The target is an HTH cro/C1-type domain-containing protein from Eubacteriales.

Target sequence: MERFGVKLRQLREDKGLTQQEFASLLDMNRATISHYESNLSYPCADVLVKMANFFHVSVDQLLGRSGISVDVFDGLTEEQIQSVQEIMRQYRDMNHRLSQYEHSHCES

Starting nanobody sequence: EVQLVESGGGLVQTGDSLRLSCAASGSISDAQQVAWFRQAPGKQRELVARVDIDGNIKYADFAKVRFTISRDTAKQTVYLQMSSLRPEDTAVYYCAVIKRSAVYWGQGTQVTVSS

Predicted starting complex, target first:
């Protein structure tokens, strides 16, 4: 739990973004990001996936559940990453038509 | 690595229009988002507009009616068309490209709107 807020802040700062800039890019309020980073509230599953996609980490890495933090694209060129991302987008479109894991517990 | 160069800023009068351009040194086709931000003196840098890889656009409330973001992937260029400019639009305008590996920022272009 403490790991989530710290991990989120580290990922945001590693990209060089202020809370306000990051919130704007995710279509969220800065105050909500501040609450997440201070562990005052926790995001819904949809927001967790959005953050994981933005930072290119797993939801488990974002939640601090893994002892090993591995960038799936580590060692790949920008062109190779672009190709893999196109394939992943196509799979996500197919998955939107099918049932998926969902966590209904979230901040409201 | 991508280098971004903004242009098109300047001194204009209230009610004028400007078109800002952001030329990228590399491909922006794989960018998660491209965006314009602005920073007025003494304020935090704030979003003006963004467009994601699927073409979805989001504008800040102050920009929704008066500004238009677009991209030309063939020219690796992002544009911001600004209309009905007001003194409160005075700021340094920054182009941003959000890629998986990093967020790239330009050096900014000054827009000054006199009354």
């Amino acid at each position: 739990m403490e790991r989530f807020g710290v991990k989120l802040r580290q990922l945001r700062e590693d990209k060089g973004l202020t809370q306000q800039e990051f919130a704007s890019l995710l279509d969220m309020n800065r105050a909500t990001i501040s609450h997440y980073e201070s562990n005052l509230s926790y995001p819904c599953a949809d927001v967790l996936v959005k953050m994981a996609n933005f930072f290119h980490v797993s939801v488990d890495q974002l939640l601090g559940r893994s002892g090993i933090s591995v960038d799936v694209f580590d060692g790949l060129t920008e062109e190779q990453i672009q190709s893999v991302q196109e394939i992943m987008r196509q799979y996500r479109d197919m998955n939107h038509r099918l049932s998926q894991y969902e966590h209904s517990h979230c901040e409201s | 690595e991508v280098q971004l160069v903004e242009s098109g800023g300047g001194l204009v009068q209230t009610g004028d229009s400007l078109r800002l351009s952001c030329a990228a040194s590399g491909s922006i086709s794989d960018a998660q988002q491209v965006a314009w931000f602005r920073q007025a003196p003494g304020k935090q840098r704030e979003l003006v507009a963004r467009v994601d890889i699927d073409g979805n656009i989001k504008y800040a409330d102050f920009a929704k009616v008066r500004f238009t973001i677009s991209r030309d992937t063939a020219k690796q260029t992002v544009y911001l068309q600004m209309s009905s400019l007001r003194p409160e639009d005075t700021a340094v305008y920054y182009c941003a490209v959000i890629k998986r590996s990093a967020v790239y920022w330009g050096q900014g272009t000054q827009v000054t709107v006199s009354s």

None of these binders has been made or assayed; every structure and binding effect is a computed prediction.

The first round introduces Ile98→His in the binder's CDR3 (numbering is sequential along each chain) and is predicted to weaken binding severely. Isoleucine rests against the target's Leu25 and Phe54, whereas the histidine variant cannot be placed reliably. In this background, a polar ring seems a poor substitute for that hydrophobic contact.

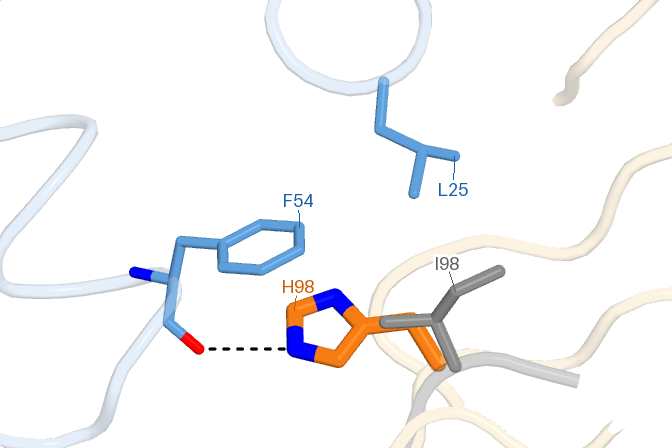
Ile98→His beside target Leu25 and Phe54, with the old side chain gray, the new one orange and target residues blue. These views use one predicted model apiece and draw its polar contacts as dashes; the text follows the consensus of the predictions, so the two can differ.

Asp30→Asn, in CDR1, leaves predicted binding essentially unchanged. Neither side chain makes a lasting contact with the target, which probably explains why removing the charge matters little.

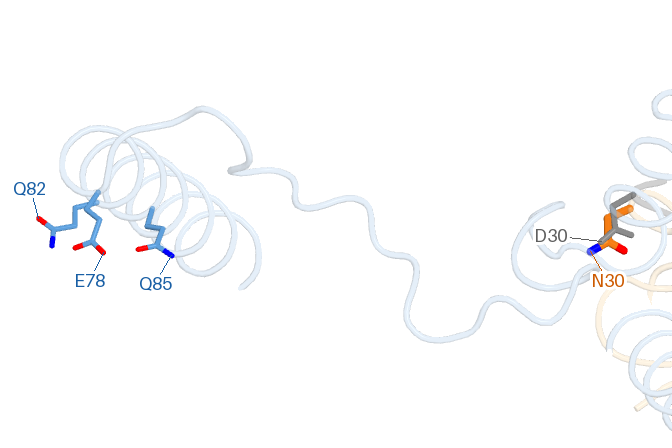
Asp30→Asn, with target Glu78, Gln82 and Gln85.

In round three, Ile98→Trp greatly underperforms the starting design in silico. No dependable bound arrangement emerges, suggesting that the large indole does not fit where isoleucine meets the target's Leu25 and Phe54.

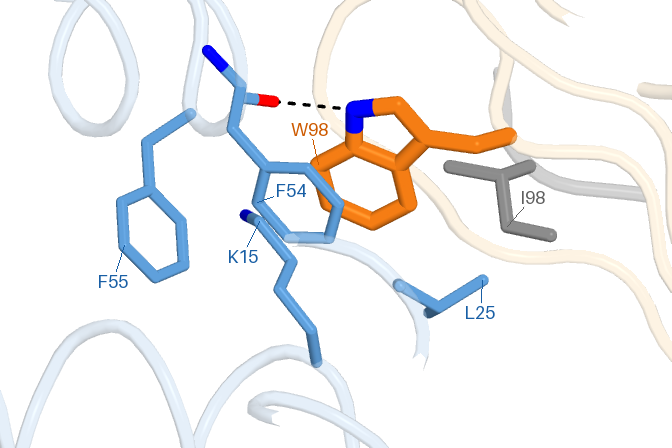
Ile98→Trp, with target Lys15, Leu25, Phe54 and Phe55.

Asp30→Thr performs on a par with the start in silico. Threonine, like aspartate, has no steady partner. Hydrogen bonds appear elsewhere, from binder Gln32 to the backbone of target Phe54 and from the backbone of binder Lys99 to target Lys15, but bring no evident benefit.

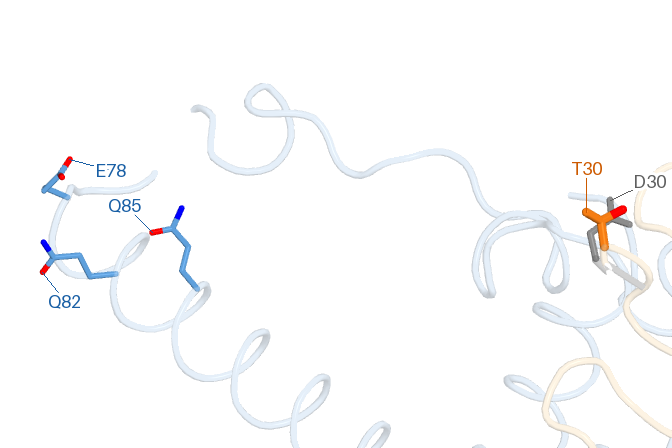
Asp30→Thr, with target Glu78, Gln82 and Gln85.

Round five, Ile98→Leu, is predicted to impair binding. Leucine keeps the contact with target Phe54 but loses that with Leu25. Since the two isomers are similarly hydrophobic, the difference probably lies in where the side chain branches.

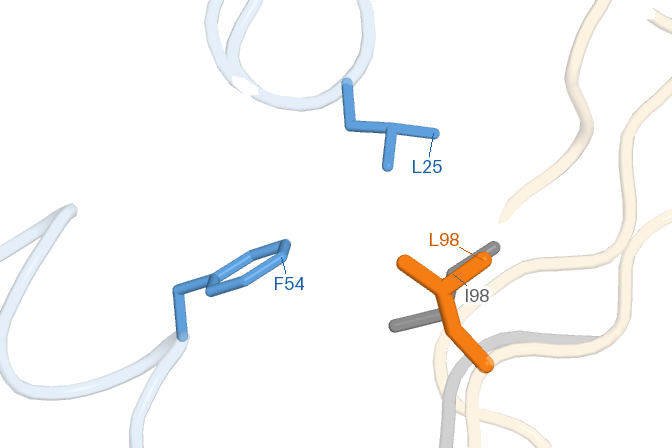
Ile98→Leu, with target Leu25 and Phe54.

Together, Gln32→Leu in CDR1 and Tyr104→His in CDR3 are predicted to weaken binding sharply. Glutamine hydrogen-bonds to the backbone of target Asn53; leucine has no polar group to offer and only grazes Asn53 and Phe54. Binder position 104 has no stable target contact in either form. The lost bond is a plausible cause, although the mutations are not separated.

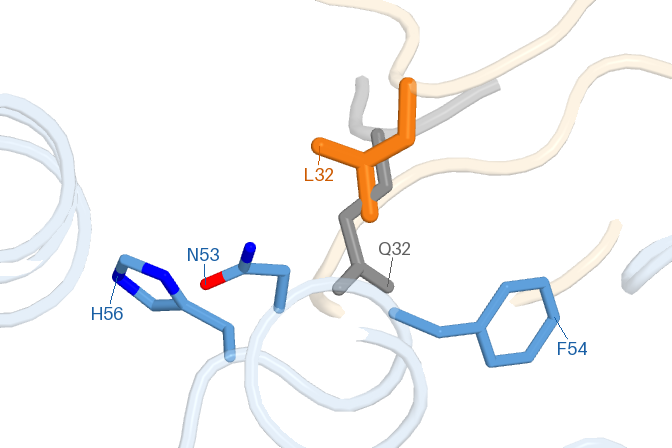
Gln32→Leu, with target Asn53, Phe54 and His56.

With Ser29→Phe in CDR1, predicted binding stays about the same. The aromatic ring engages the target no more than serine does, and the two extra hydrogen bonds seen with Asp30→Thr recur, again without advantage. The starting design is still the running best.

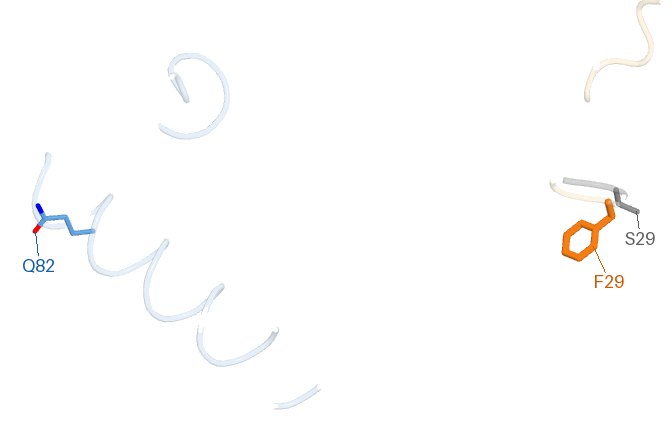
Ser29→Phe, with target Gln82.

Round eight makes Ala102→Gly in CDR3, which outperforms the start in silico. Both residues merely brush target Lys15, but binder Gln32 gains hydrogen bonds to the target's Phe54 backbone and His56, and also packs against that histidine. Glycine's backbone freedom may let the neighbouring loops settle differently. This variant becomes the running best.

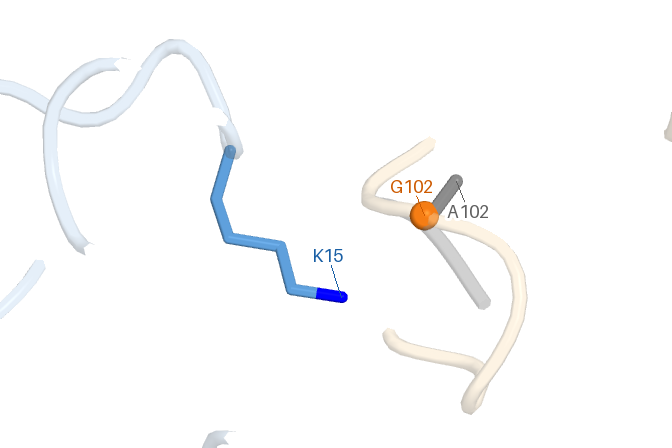
Ala102→Gly, with target Lys15.

Added to that design, Arg50→Lys in CDR2 is predicted to strengthen binding. Arginine hydrogen-bonds to the backbone of target Ser24 and lies against Leu25; lysine bonds to both backbones and forms a salt bridge with target Asp27. Its compact ammonium group appears well suited to this cluster of oxygen atoms. The mutation is carried forward, even though binder Gln32 loses its Phe54 bond and His56 packing, and binder Gln33 its packing against target Leu25.

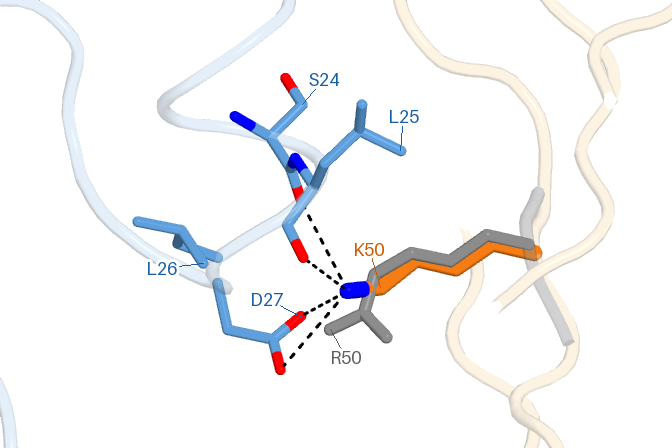
Arg50→Lys, with target Ser24, Leu25, Leu26 and Asp27.

Round ten pairs Lys58→Asp in CDR2 with Ser101→Val in CDR3 and underperforms the running best by a wide margin in silico. Lys58 touches target Asp27 only lightly at this stage, but aspartate puts a like charge beside it, and binder Lys50 loses both its bonds to the target backbone. Valine, like serine, only skims target Lys15, although binder Arg100 and Val103 gain contacts there. Charge repulsion is the likeliest explanation, but valine may contribute.

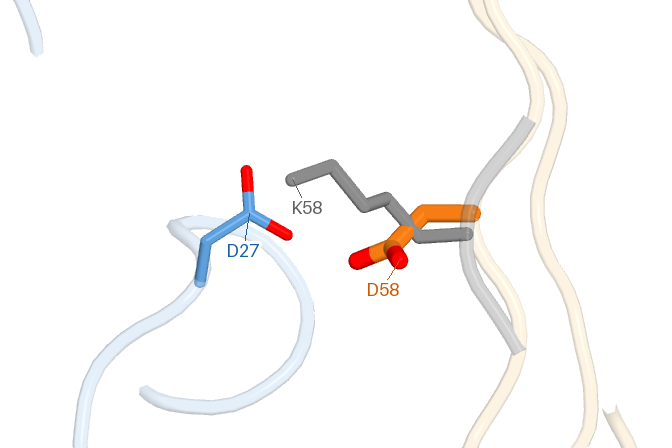
Lys58→Asp, with target Asp27.

The next round combines Ile98→His and Ser101→Gly in CDR3 and is predicted to improve binding. Histidine gives up isoleucine's contact with target Leu25, but stays against Phe54 and adds a hydrogen bond to its backbone. Binder Gln33 and Val103 now cover Leu25, while binder Lys50 loses its bond to target Ser24. Gly101 lightly touches the target's Phe54, Phe55 and His56 as well as Lys15.

The contrast with the first round shows that histidine's effect depends on its surroundings. Glycines at 101 and 102 may give the loop room to seat the ring, but the binder's residue 50 also differs, so the cause is not isolated. Both mutations join the running best.

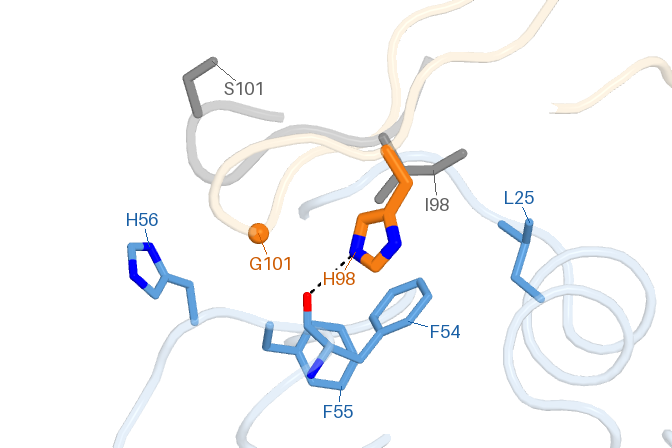
Ile98→His and Ser101→Gly, with target Leu25, Phe54, Phe55 and His56.

Arg100→Lys, also in CDR3, makes no appreciable difference in silico. Lysine packs against target His56, which arginine scarcely reaches in the running best, but binder Val103 loses its contact with target Leu25. The two effects may cancel, and arginine is retained.

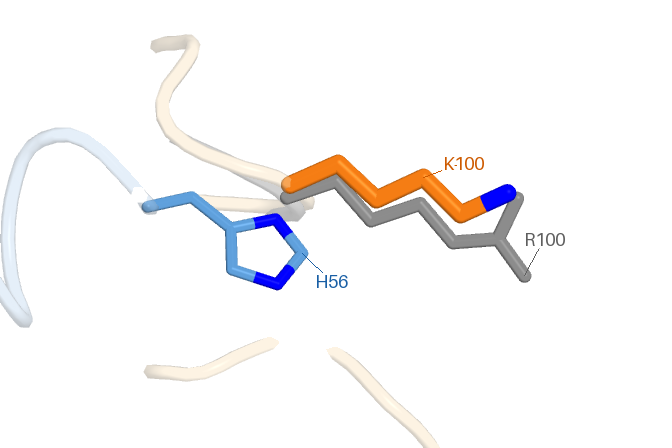
Arg100→Lys, with target His56.

In round thirteen, Ala35→Arg in CDR1 and Gly101→Tyr in CDR3 are predicted to impair binding severely. Alanine sits just within reach of target Leu25, and glycine grazes the target's Lys15 and Phe54 to His56. With both enlarged, the modelled complex becomes uncertain. Crowding at either site or both is a reasonable inference.

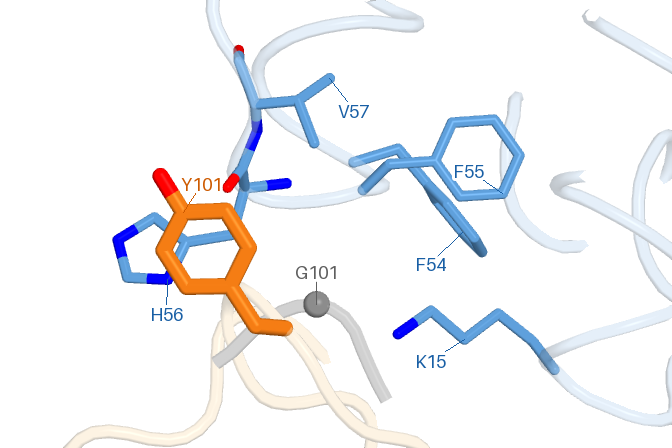
Gly101→Tyr superimposed on the earlier design's pose, with target Lys15, Phe54, Phe55, His56 and Val57.

Lys58→Leu underperforms heavily in silico. In the running best, this lysine forms a salt bridge with target Asp27; with leucine, the binder finds no reliable position. Together with round ten, this suggests that positive charge here helps anchor CDR2.

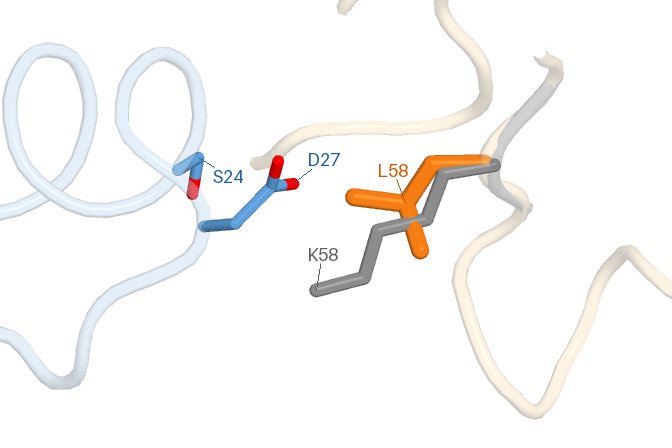
Lys58→Leu superimposed on the earlier design's pose, with target Ser24 and Asp27.

Round fifteen, Val103→Leu in CDR3, is predicted to weaken binding. Both side chains lie against the target's Leu17 and Leu25, but the binder's framework Trp105 loses its packing against target Glu21. The longer side chain may displace its neighbour while reaching no new partner itself.

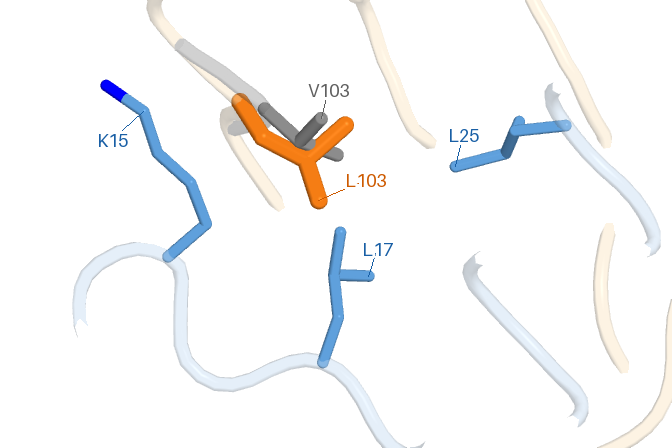
Val103→Leu, with the old binder overlaid on the new pose beside target Lys15, Leu17 and Leu25.

The pair Gly101→Asp and Gly102→Arg underperforms the running best in silico. Aspartate replaces glycine's faint contacts with a salt bridge and a backbone hydrogen bond to target Lys15, and packs against target His56. Binder Lys50 also regains its bond to target Ser24. However, Arg102 finds no steady partner, binder Gln32 loses its bond to target Asn53, and binder Val103 leaves target Leu25. The contacts alone do not settle the result; replacing both glycines may cost the loop a favourable shape.

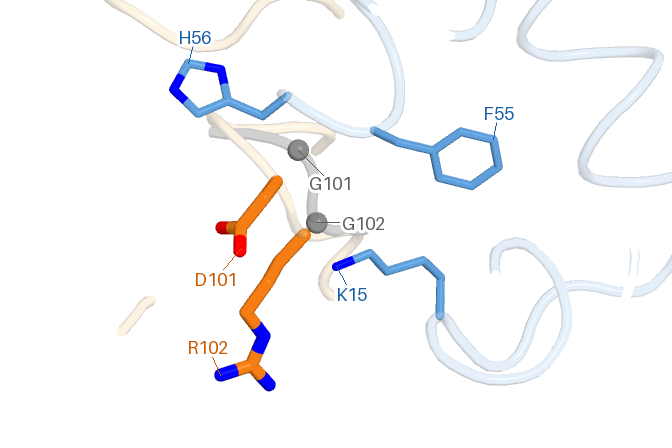
Gly101→Asp and Gly102→Arg, with the old binder overlaid on the new pose beside target Lys15, Phe55 and His56.

Round seventeen restores two starting residues, through Lys50→Arg and His98→Ile, and is predicted to weaken binding greatly. Arginine returns to its earlier contacts with target Ser24 and Leu25, giving up the Asp27 salt bridge and the Leu25 backbone bond. Isoleucine touches target Leu25 in place of binder Val103 but cannot hydrogen-bond to target Phe54. The lost polar contacts probably matter, though the penalty cannot be divided between the mutations.

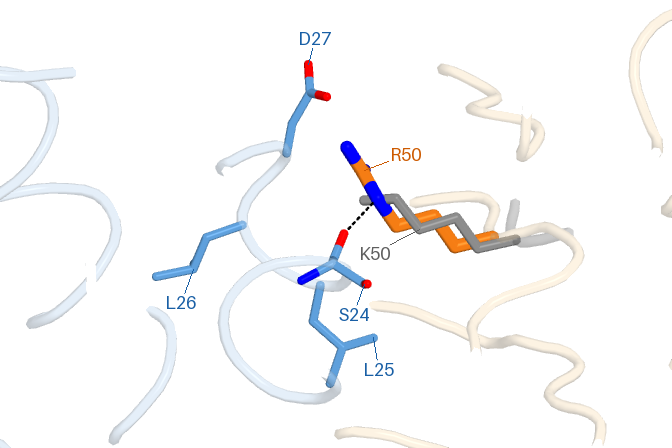
Lys50→Arg, with target Ser24, Leu25, Leu26 and Asp27.

Lys50→Asn is predicted to impair binding severely. The bond to the backbone of target Leu25 and the salt bridge with Asp27 both disappear, presumably because asparagine is short and uncharged. New packing of binder Lys58 against Asp27 does not compensate.

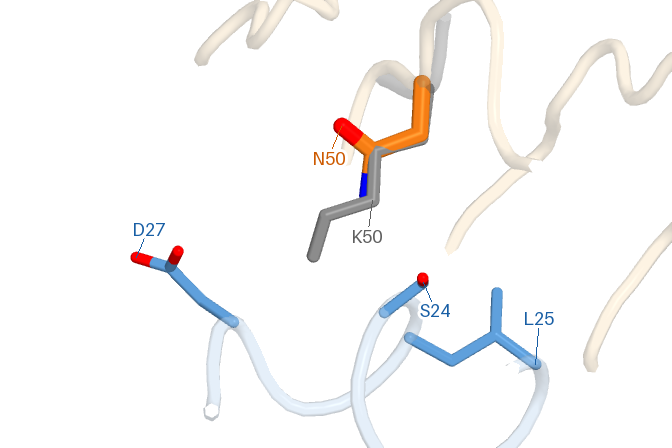
Lys50→Asn, with target Ser24, Leu25 and Asp27.

The best design overall is that of round eleven, carrying Arg50→Lys, Ile98→His, Ser101→Gly and Ala102→Gly. It far outperforms the starting nanobody in silico, and its interface is modelled with confidence.

Final sequence: EVQLVESGGGLVQTGDSLRLSCAASGSISDAQQVAWFRQAPGKQRELVAKVDIDGNIKYADFAKVRFTISRDTAKQTVYLQMSSLRPEDTAVYYCAVHKRGGVYWGQGTQVTVSS

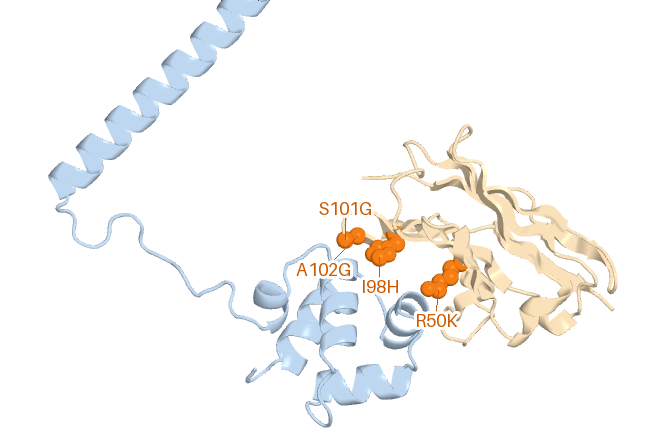
The final complex, with the target pale blue, the binder pale orange and side chains that differ from the start as orange spheres.

Against this target, the predictions favour lysines at binder positions 50 and 58, both paired with target Asp27. They also favour polar side chains that reach the target's backbone: binder Gln32 to Asn53, Gln33 and Lys50 to Leu25, and His98 to Phe54. Histidine is favoured only in the design that also has Lys50 and glycines at 101 and 102; in the starting background, isoleucine is preferred. A compact hydrophobic residue, valine, suits binder position 103 over target Leu17 and Leu25.

The binder's framework, never varied here, completes the modelled interface. Its Phe37 covers target Glu21 and Leu25, its Arg45 forms a salt bridge with Glu21, its Leu47 meets target Ser24, and its Trp105 lies against target Leu17 and Glu21.

The predictions argue against neutral or acidic replacements for the lysines facing Asp27, against tryptophan at binder position 98 or leucine at 103, and, less certainly, against replacing the two CDR3 glycines with larger residues. They show little to gain at binder positions 29 and 30, or from exchanging arginine for lysine at 100.